# Shaping a minibinder against a PNKP phosphatase domain protein

The target is a polynucleotide kinase PNKP phosphatase domain-containing protein from Thermoproteaceae, possibly one domain of it. The site is a hydrophobic patch spanning helix and strand, bordered by charged side chains.

Target sequence: MGIKYVSFDIDGVLVDSENRLRLCLKPNNEVDWDCFLDCNKLFMDSPKPRNISLLKLLRDRGFGIIIVTGRRESMRECTISQLRSFGVKEFDELFMRPDNNTQPDPIYKSWIIKNIMRRYEILVHFDDNANTVSTLVSNGIDAVVIS

Starting binder, 67 residues: MLKVKFSPDQSESEAKELLIEGLEYLENIEDDEITEEEEEMLEALADLIEELARERDRDRDRDRDRD

Folding the sequences together gives this model.
Amino acid sequence: MGIKYVSFDIDGVLVDSENRLRLCLKPNNEVDWDCFLDCNKLFMDSPKPRNISLLKLLRDRGFGIIIVTGRRESMRECTISQLRSFGVKEFDELFMRPDNNTQPDPIYKSWIIKNIMRRYEILVHFDDNANTVSTLVSNGIDAVVIS
Amino acid sequence: MLKVKFSPDQSESEAKELLIEGLEYLENIEDDEITEEEEEMLEALADLIEELARERDRDRDRDRDRD
């Protein structure tokens, strides 16, 4: 197969979720994930237009587009709706965290992207989390930080 | 015109480094709207990603020919 892919995270990459994150911080500054990973709070988000433009440009250049997110599978429909409303309408796959998976993002994303790469040639993964990028790179997966 | 230029003979390591530098440059621009300069940089980043794809194909071909 000759098609090459790029992959994008959602929160912090395609979607500015800072307002939602702030609402869901506990007093100890840890994230309340049940609060954050909640369809009813997506209205607080805004698009990240520069990164969305990069995604669209790469698709226009003939790259396949994969989205990989730590959002729960049960959020699939509200996530697709949000992405469409922000102008992200054309992508080939959306991979989401199983509802019962509680692994930290670096661990989960390393595992799922390695699995995806058995079927798709991913050139680079874009993520805003430096720990996730560092972990991916240490596992032989090309990744860069994007804000 | 942005300074990032693409060379067809650049190694994959050089293209990755230029990609990282370009993304860091964009991060330091404090704009609410996408400017013409940012659009040009996005085009340059896409060019770098295309080169990464070509270098990946060249590396695969070289490894096959070695054995």
């Amino acid at each position: 197969m000759g098609i090459k892919y790029v992959s994008f995270d959602i929160d912090g990459v395609l979607v500015d979720s800072e307002n939602r994150l702030r609402l869901c911080l506990k007093p100890n500054n840890e994230v309340d994930w049940d609060c954050f990973l909640d369809c009813n709070k997506l209205f607080m988000d805004s698009p990240k237009p520069r990164n969305i433009s990069l995604l669209k440009l790469l698709r226009d250049r003939g790259f396949g587009i994969i989205i990989v997110t730590g959002r729960r599978e049960s959020m699939r429909e509200c996530t697709i709706s949000q992405l469409r409303s922000f102008g992200v309408k054309e992508f080939d796959e959306l991979f989401m965290r199983p509802d019962n998976n509680t692994q930290p993002d670096p661990i989960y994303k390393s595992w799922i992207i390695k699995n995806i790469m058995r079927r798709y040639e991913i050139l680079v993964h874009f993520d805003d989390n430096a720990n996730t990028v560092s972990t991916l790179v240490s596992n032989g997966i090309d990744a860069v930080v994007i804000s | 015109m942005l300074k990032v230029k693409f060379s067809p003979d650049q190694s994959e390591s050089e293209a990755k480094e230029l990609l990282i530098e370009g993304l860091e440059y964009l991060e330091n621009i404090e704009d609410d709207e996408i400017t013409e300069e940012e659009e040009e940089m996005l085009e340059a980043l896409a060019d770098l990603i295309e080169e990464l794809a070509r270098e990946r194909d060249r590396d695969r071909d070289r490894d096959r020919d070695r054995d």

The binder lays two helices across target L54, L57, L58, F63, L123, F126, V144 and I146. Around these lie the target's charged K4, R50, R61, E121 and D142.

All structures here are predictions, and every effect on binding is computed from them rather than measured. Each round makes replacements in the template, the best binder so far.

## Round 1

The binder receives L26→I in helix 1, and A46→V and L52→R in helix 2. L26 meets target R50, A46 sits against target L57 and R61, and L52 grazes target L123.

Predicted affinity is far lower, and the binder cannot be placed reliably. Valine may crowd a close approach, or arginine may bring charge too near the hydrophobic patch.

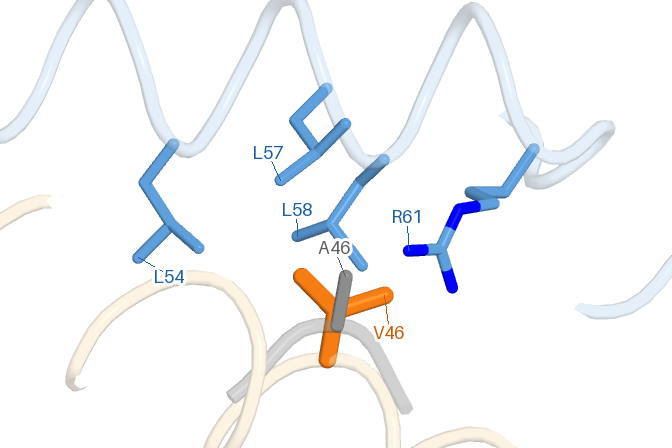
Binder A46→V is shown with the old side chain gray, the new one orange, and target L54, L57, L58 and R61 blue. The close-ups each come from a single predicted structure, whose polar contacts are dashed; only those that persist from model to model count as bonds in the text.

## Round 2

Next come L23→Y, E38→K and R56→M. In helix 1, L23 nestles among target F126, V144 and I146. In helix 2, E38 forms a salt bridge with target R50, while R56 touches target L123 and pairs with D142.

This is a much poorer predicted binder, with no dependable model of the complex. Neither salt bridge can survive these replacements, and tyrosine may be too bulky.

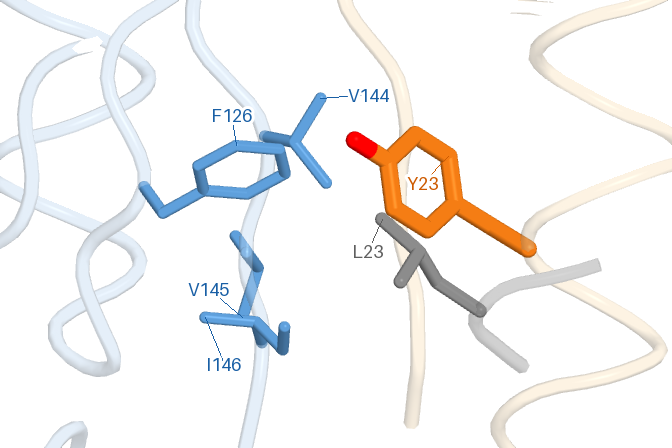
Binder L23→Y appears beside target F126, V144 and I146.

## Round 3

This round combines I20→V, L23→E and E50→R. I20 and L23 both cover target V144, while E50 in helix 2 lies against target F63 and pairs with R61.

The set is predicted to diminish binding greatly, and the binder's placement becomes uncertain. Likely costs are burying a carboxylate and setting a positive charge beside target R61.

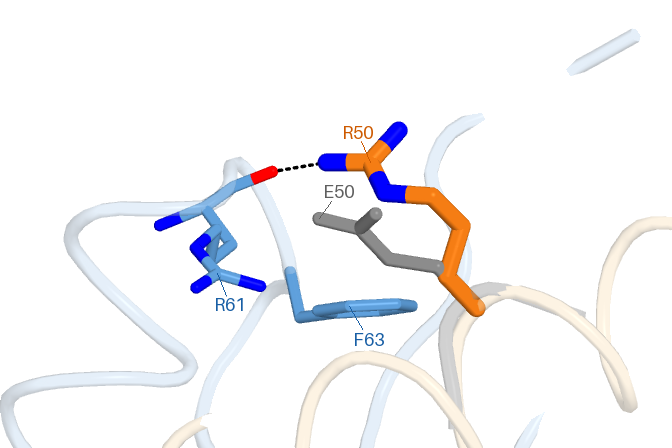
Binder E50→R is drawn with target R61 and F63.

## Round 4

The replacements are E12→P, E38→R and A46→L. E12 in helix 1 sits near the like-charged target D142, E38 pairs with target R50, and A46 faces target L57 and R61.

Predicted affinity is much lower, and no trustworthy arrangement emerges. Any relief of repulsion may be outweighed by proline disturbing the helix, arginine repelling target R50, or leucine crowding the interface.

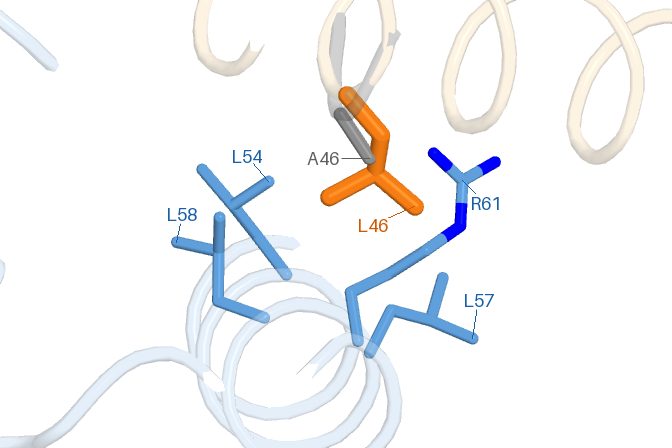
Binder A46→L appears with target L54, L57, L58 and R61.

## Round 5

Helix 2 takes D47→Q, E50→D and R60→H. Both acids form salt bridges with target R61, and R60 forms one with target E121.

The variant is a poorer predicted binder. D50 keeps its bridge, but Q47 offers only a hydrogen bond and H60 scarcely reaches target E121. Weaker charge pairing probably contributes.

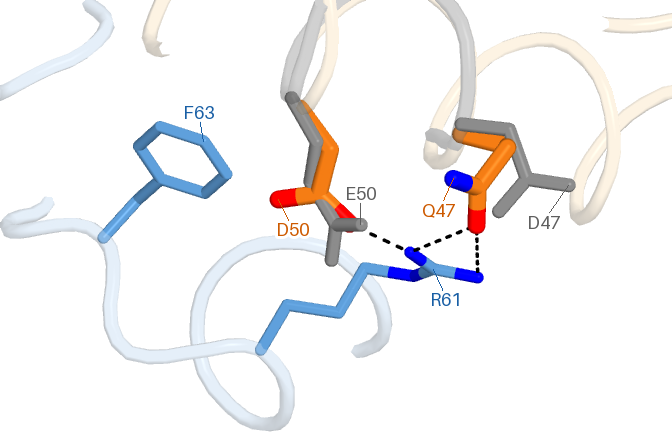
Binder E50→D and D47→Q are shown beside target R61 and F63.

## Round 6

The same helix receives E43→H, L52→M and D57→N. E43 touches target L57 and pairs with R61, L52 grazes target L123, and D57 pairs with target K4.

Predicted affinity is essentially unchanged, so the starting design remains the template. H43 and N57 trade salt bridges for hydrogen bonds to the same partners, and M52 brushes target L123 and V124. New contacts elsewhere, including binder K16 against target V144, may compensate.

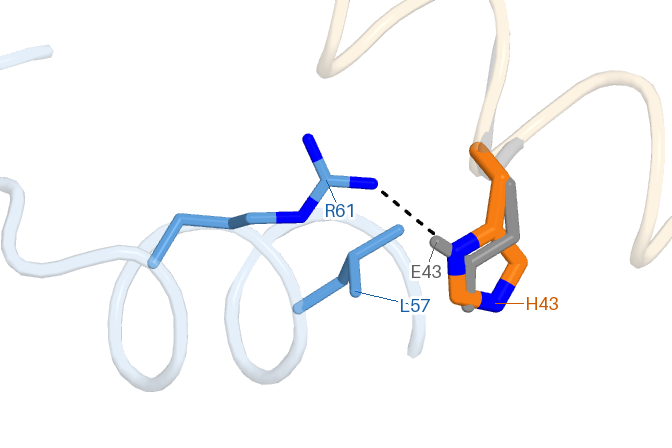
Binder E43→H is drawn with target L57 and R61.

## Round 7

I29→L in the connecting loop accompanies I49→V and L52→M in helix 2. I49 rests on target L58 and F63, while I29 and L52 only graze target R50 and L123, respectively.

The combination is predicted to boost binding and becomes the template. V49 keeps both hydrophobic partners, M52 settles against target L123, and L29 gains a backbone hydrogen bond to target R50. Methionine brought no net gain in round 6, so its closer fit may depend on the smaller valine one turn away.

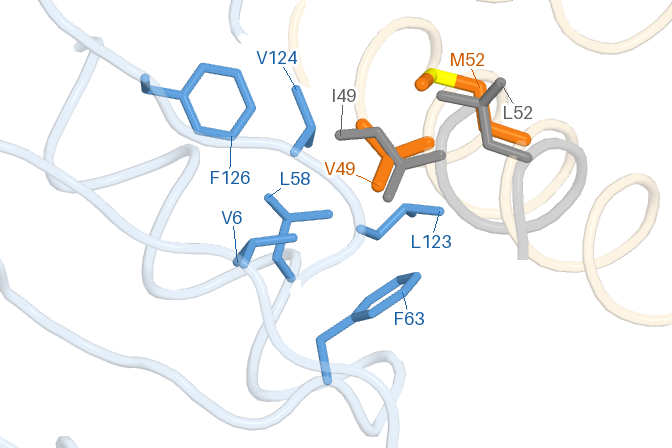
Binder I49→V and L52→M appear among target L58, F63, L123 and V124.

## Round 8

Here the replacements are E27→D in helix 1, and L45→I and D47→A in helix 2. E27 touches target S147, L45 skims target L54, and D47 pairs with target R61.

Predicted affinity is lower. D27 keeps its contact and I45 meets target L54 more fully, but the D47 salt bridge and the L29 hydrogen bond disappear. Together with round 5, this suggests that a negative charge at binder position 47 is useful.

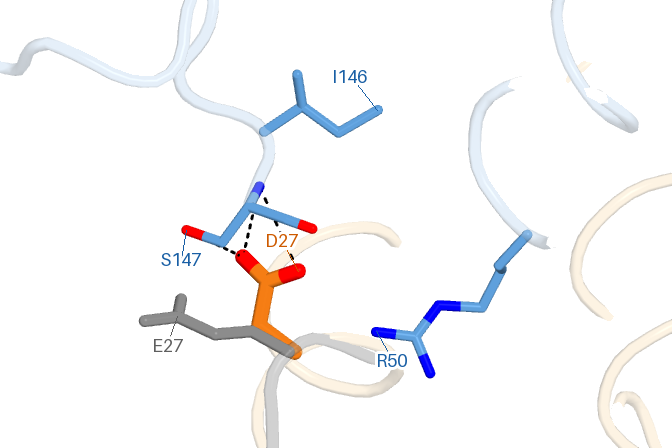
Binder E27→D is shown with target R50, I146 and S147.

## Round 9

L26→A, E50→D and A53→R are made together. L26 has a backbone hydrogen bond to target R50, E50 pairs with target R61, and A53 in helix 2 tucks against target K4, F63 and L123.

The result is a far poorer predicted binder that cannot be positioned with confidence. Since D50 kept its contacts in round 5, crowding by the long arginine is a plausible cause.

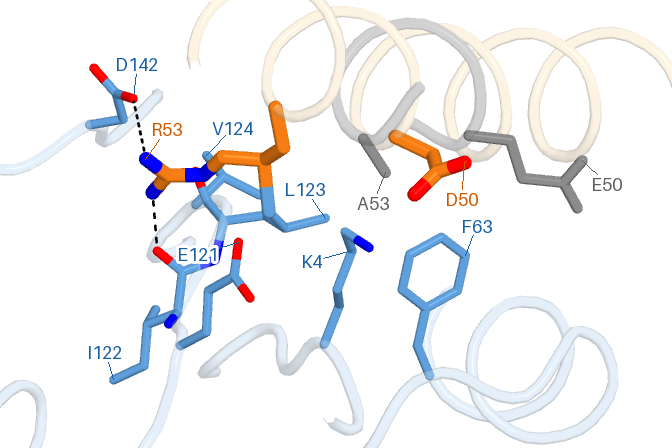
Binder A53→R and E50→D appear near target K4, F63, L123 and D142.

## Round 10

The template receives L23→M, E43→N and R56→Y. L23 contacts target F126, V144 and I146, while E43 and R56 pair with target R61 and D142, respectively.

These changes are predicted to diminish binding sharply. M23 keeps target I146 but leaves F126 and V144 for L54. N43 and Y56 retain their packing without the salt bridges. Losing the E43 bridge was tolerated in round 6, which points toward binder positions 23 and 56.

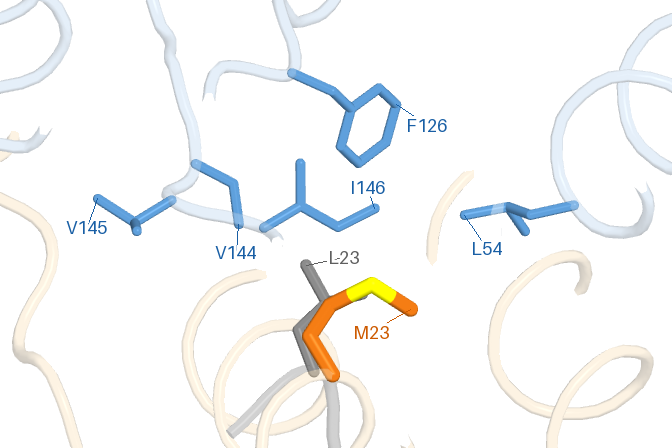
Binder L23→M is drawn among target L54, F126, V144 and I146.

## Round 11

This round tests L23→I, E38→M and A46→Q. L23 occupies the patch around target F126, E38 pairs with target R50, and A46 touches target R61.

Predicted affinity is far lower, with no well-defined complex. Isoleucine branches nearer the backbone than leucine and may fit badly, though the lost charge and the larger glutamine could also be responsible.

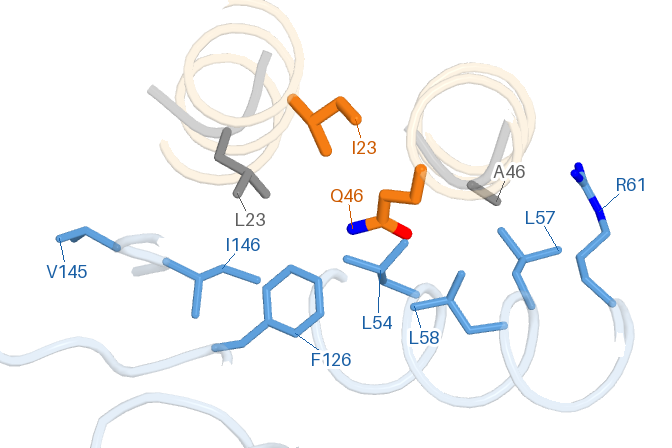
Binder L23→I and A46→Q, laid onto the earlier design's pose, are shown with target L57, R61, F126 and I146.

## Round 12

S7→N in the N-terminal loop joins A15→L and E27→A in helix 1. Only E27 has a persistent contact, with target S147.

This better predicted binder becomes the template. N7 and L15 make no lasting target contact, and A27 hardly reaches target S147. Binder L42 now touches target R50, while binder L29 loses its hydrogen bond there. The contacts do not explain the gain, though leucine and alanine may help stabilize the binder's fold.

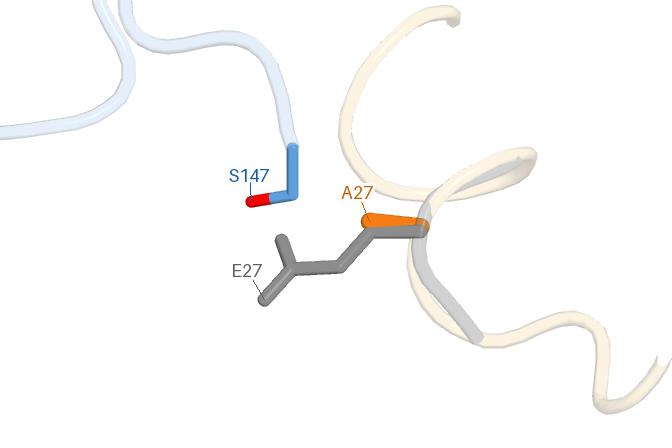
Binder E27→A appears beside target S147.

## Round 13

The replacements are I20→Y, E50→Q and A53→V. I20 covers target V144, E50 engages target R61 and F63, and A53 fits against target K4, F63 and L123.

A much poorer predicted binder results. Y20 only skims target V145, and binder K16 and L23 also lose target V144. Q50 gives up the salt bridge and target F63, while V53 keeps its neighbors. The bulky tyrosine may pry helix 1 away from the strand.

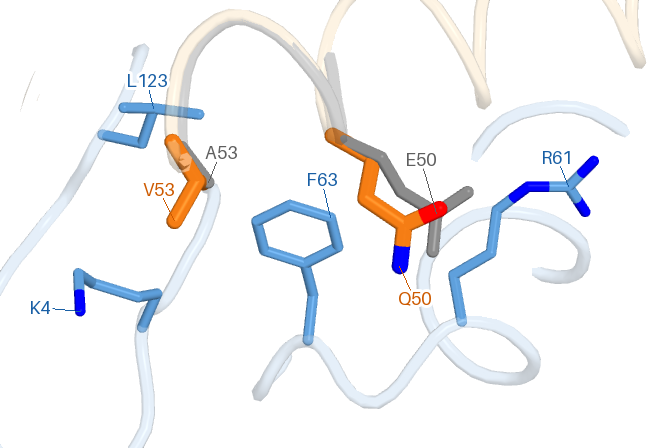
Binder A53→V and E50→Q are drawn with target K4, R61, F63 and L123.

## Round 14

V4→I, Q10→M and E30→P all fall in binder loops, at residues with no consistent target contact.

Predicted affinity is higher, and the variant becomes the template. I4 and M10 remain outside the interface, but the P30 backbone accepts a hydrogen bond from target R50. Proline may hold the connecting loop in a suitable shape, although its effect is not isolated.

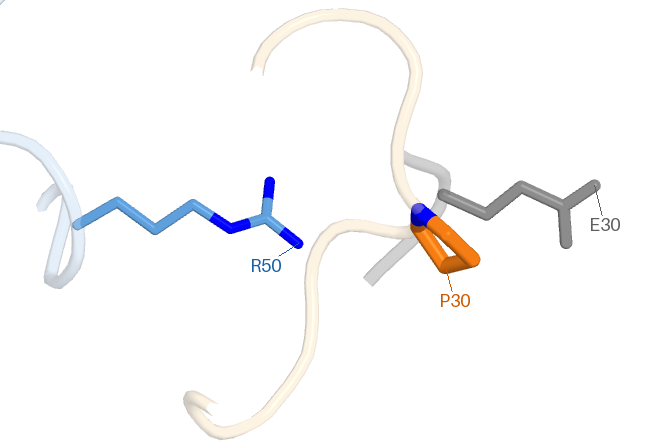
Binder E30→P is shown with target R50.

## Round 15

Now come L19→F, L26→P and R56→G. L19 in helix 1 rests on target V144, and L26 hydrogen-bonds to target R50. R56 lies against target K4 and L123, bonds to the target backbone at I122 and L123, and pairs with D142.

The set is predicted to diminish binding severely. The binder shifts, and although F19 touches target V124 and V144, neither P26 nor G56 holds a contact. Proline and glycine both tend to destabilize helices, which probably compounds the loss of arginine's interactions.

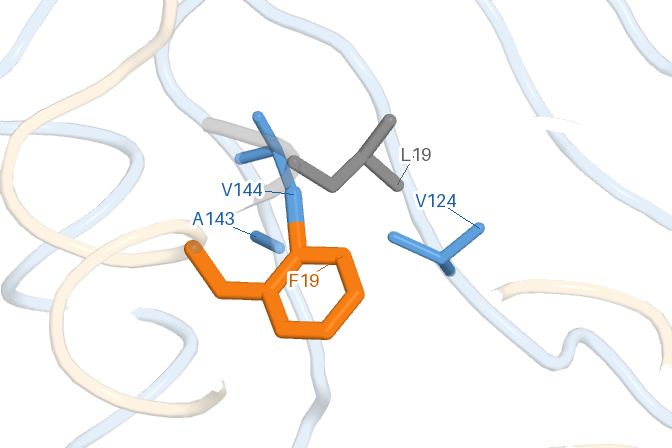
Binder L19→F appears with target V124, A143 and V144, with the old binder laid onto the new pose.

## Round 16

The binder takes L19→M, L29→I and V49→Q. L19 touches target V144, L29 brushes target R50, and V49 covers target L58 and F63.

Predicted affinity is much lower, and the binding geometry is unresolved. Isoleucine at position 29 was compatible with the starting complex, so a likelier cause is polar glutamine facing a hydrophobic surface, perhaps along with M19.

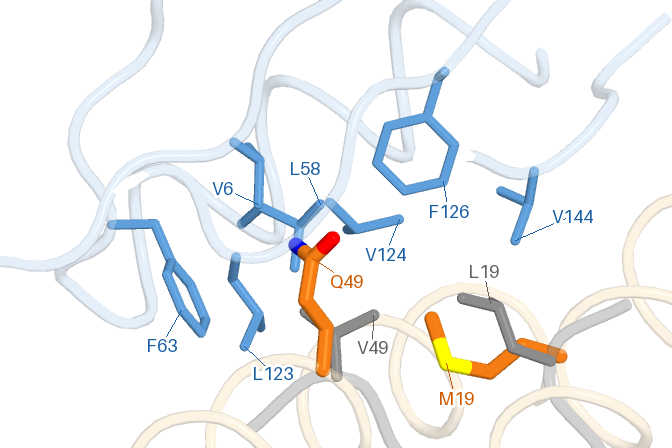
Binder V49→Q and L19→M, laid onto the earlier design's pose, are drawn with target L58, F63 and V144.

## Round 17

A46→Y, V49→T and E50→G cluster in helix 2, where the template's residues cover target L58, R61 and F63.

The variant is a far poorer predicted binder. It sits differently, with Y46 against target F63 and no persistent contact from T49 or G50. Added bulk, reduced hydrophobicity and a lost salt bridge may all displace the helix.

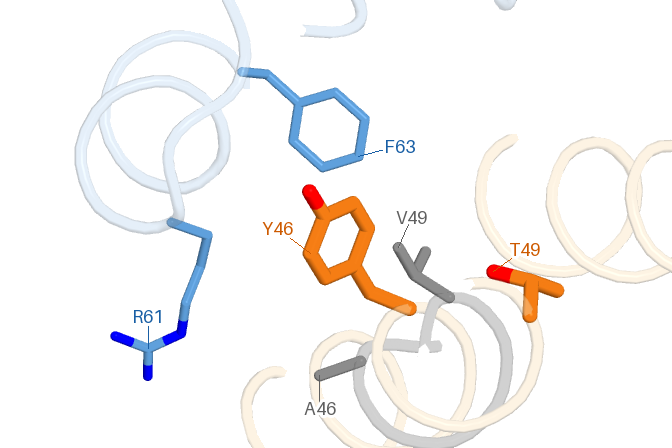
Binder A46→Y and V49→T are shown with target R61 and F63, with the old binder laid onto the new pose.

## What the target wants from a binder

The best design comes from round 14 and has far higher predicted affinity than the start. It carries V4→I, S7→N, Q10→M, A15→L, E27→A, I29→L, E30→P, I49→V and L52→M.

Final sequence: MLKIKFNPDMSESELKELLIEGLEYLANLPDDEITEEEEEMLEALADLVEEMARERDRDRDRDRDRD

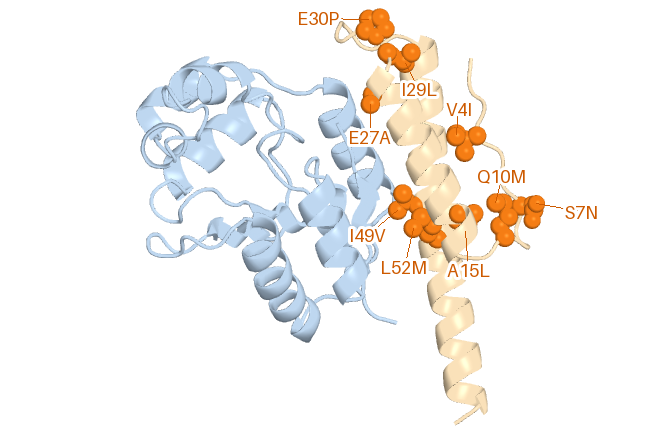
The final complex shows the target in pale blue and the binder in pale orange, with side chains that differ from the start as orange spheres.

The predictions favor a hydrophobic center of moderately sized side chains. Binder L19, I20 and L23 cover target V144, with L23 also reaching target F126 and I146. Binder V49 meets target L58 and F63, and binder M52 meets target L123. Small alanines suit binder positions 46 and 53.

Around this center, they favor complementary charges: binder D31 and E38 for target R50, binder D47 and E50 for target R61, and binder K16 and R56 for target D142. The charges on binder E43 and D57 appear more dispensable.

Because replacements came in groups, lessons about single positions remain inferences. With that caution, the predictions favor conservative changes in the center and exploration in the loops. They disfavor replacing binder L23, enlarging A46 or A53, making position 49 polar, removing or reversing the charges at 38, 50 and 56, and putting proline or glycine within the helices.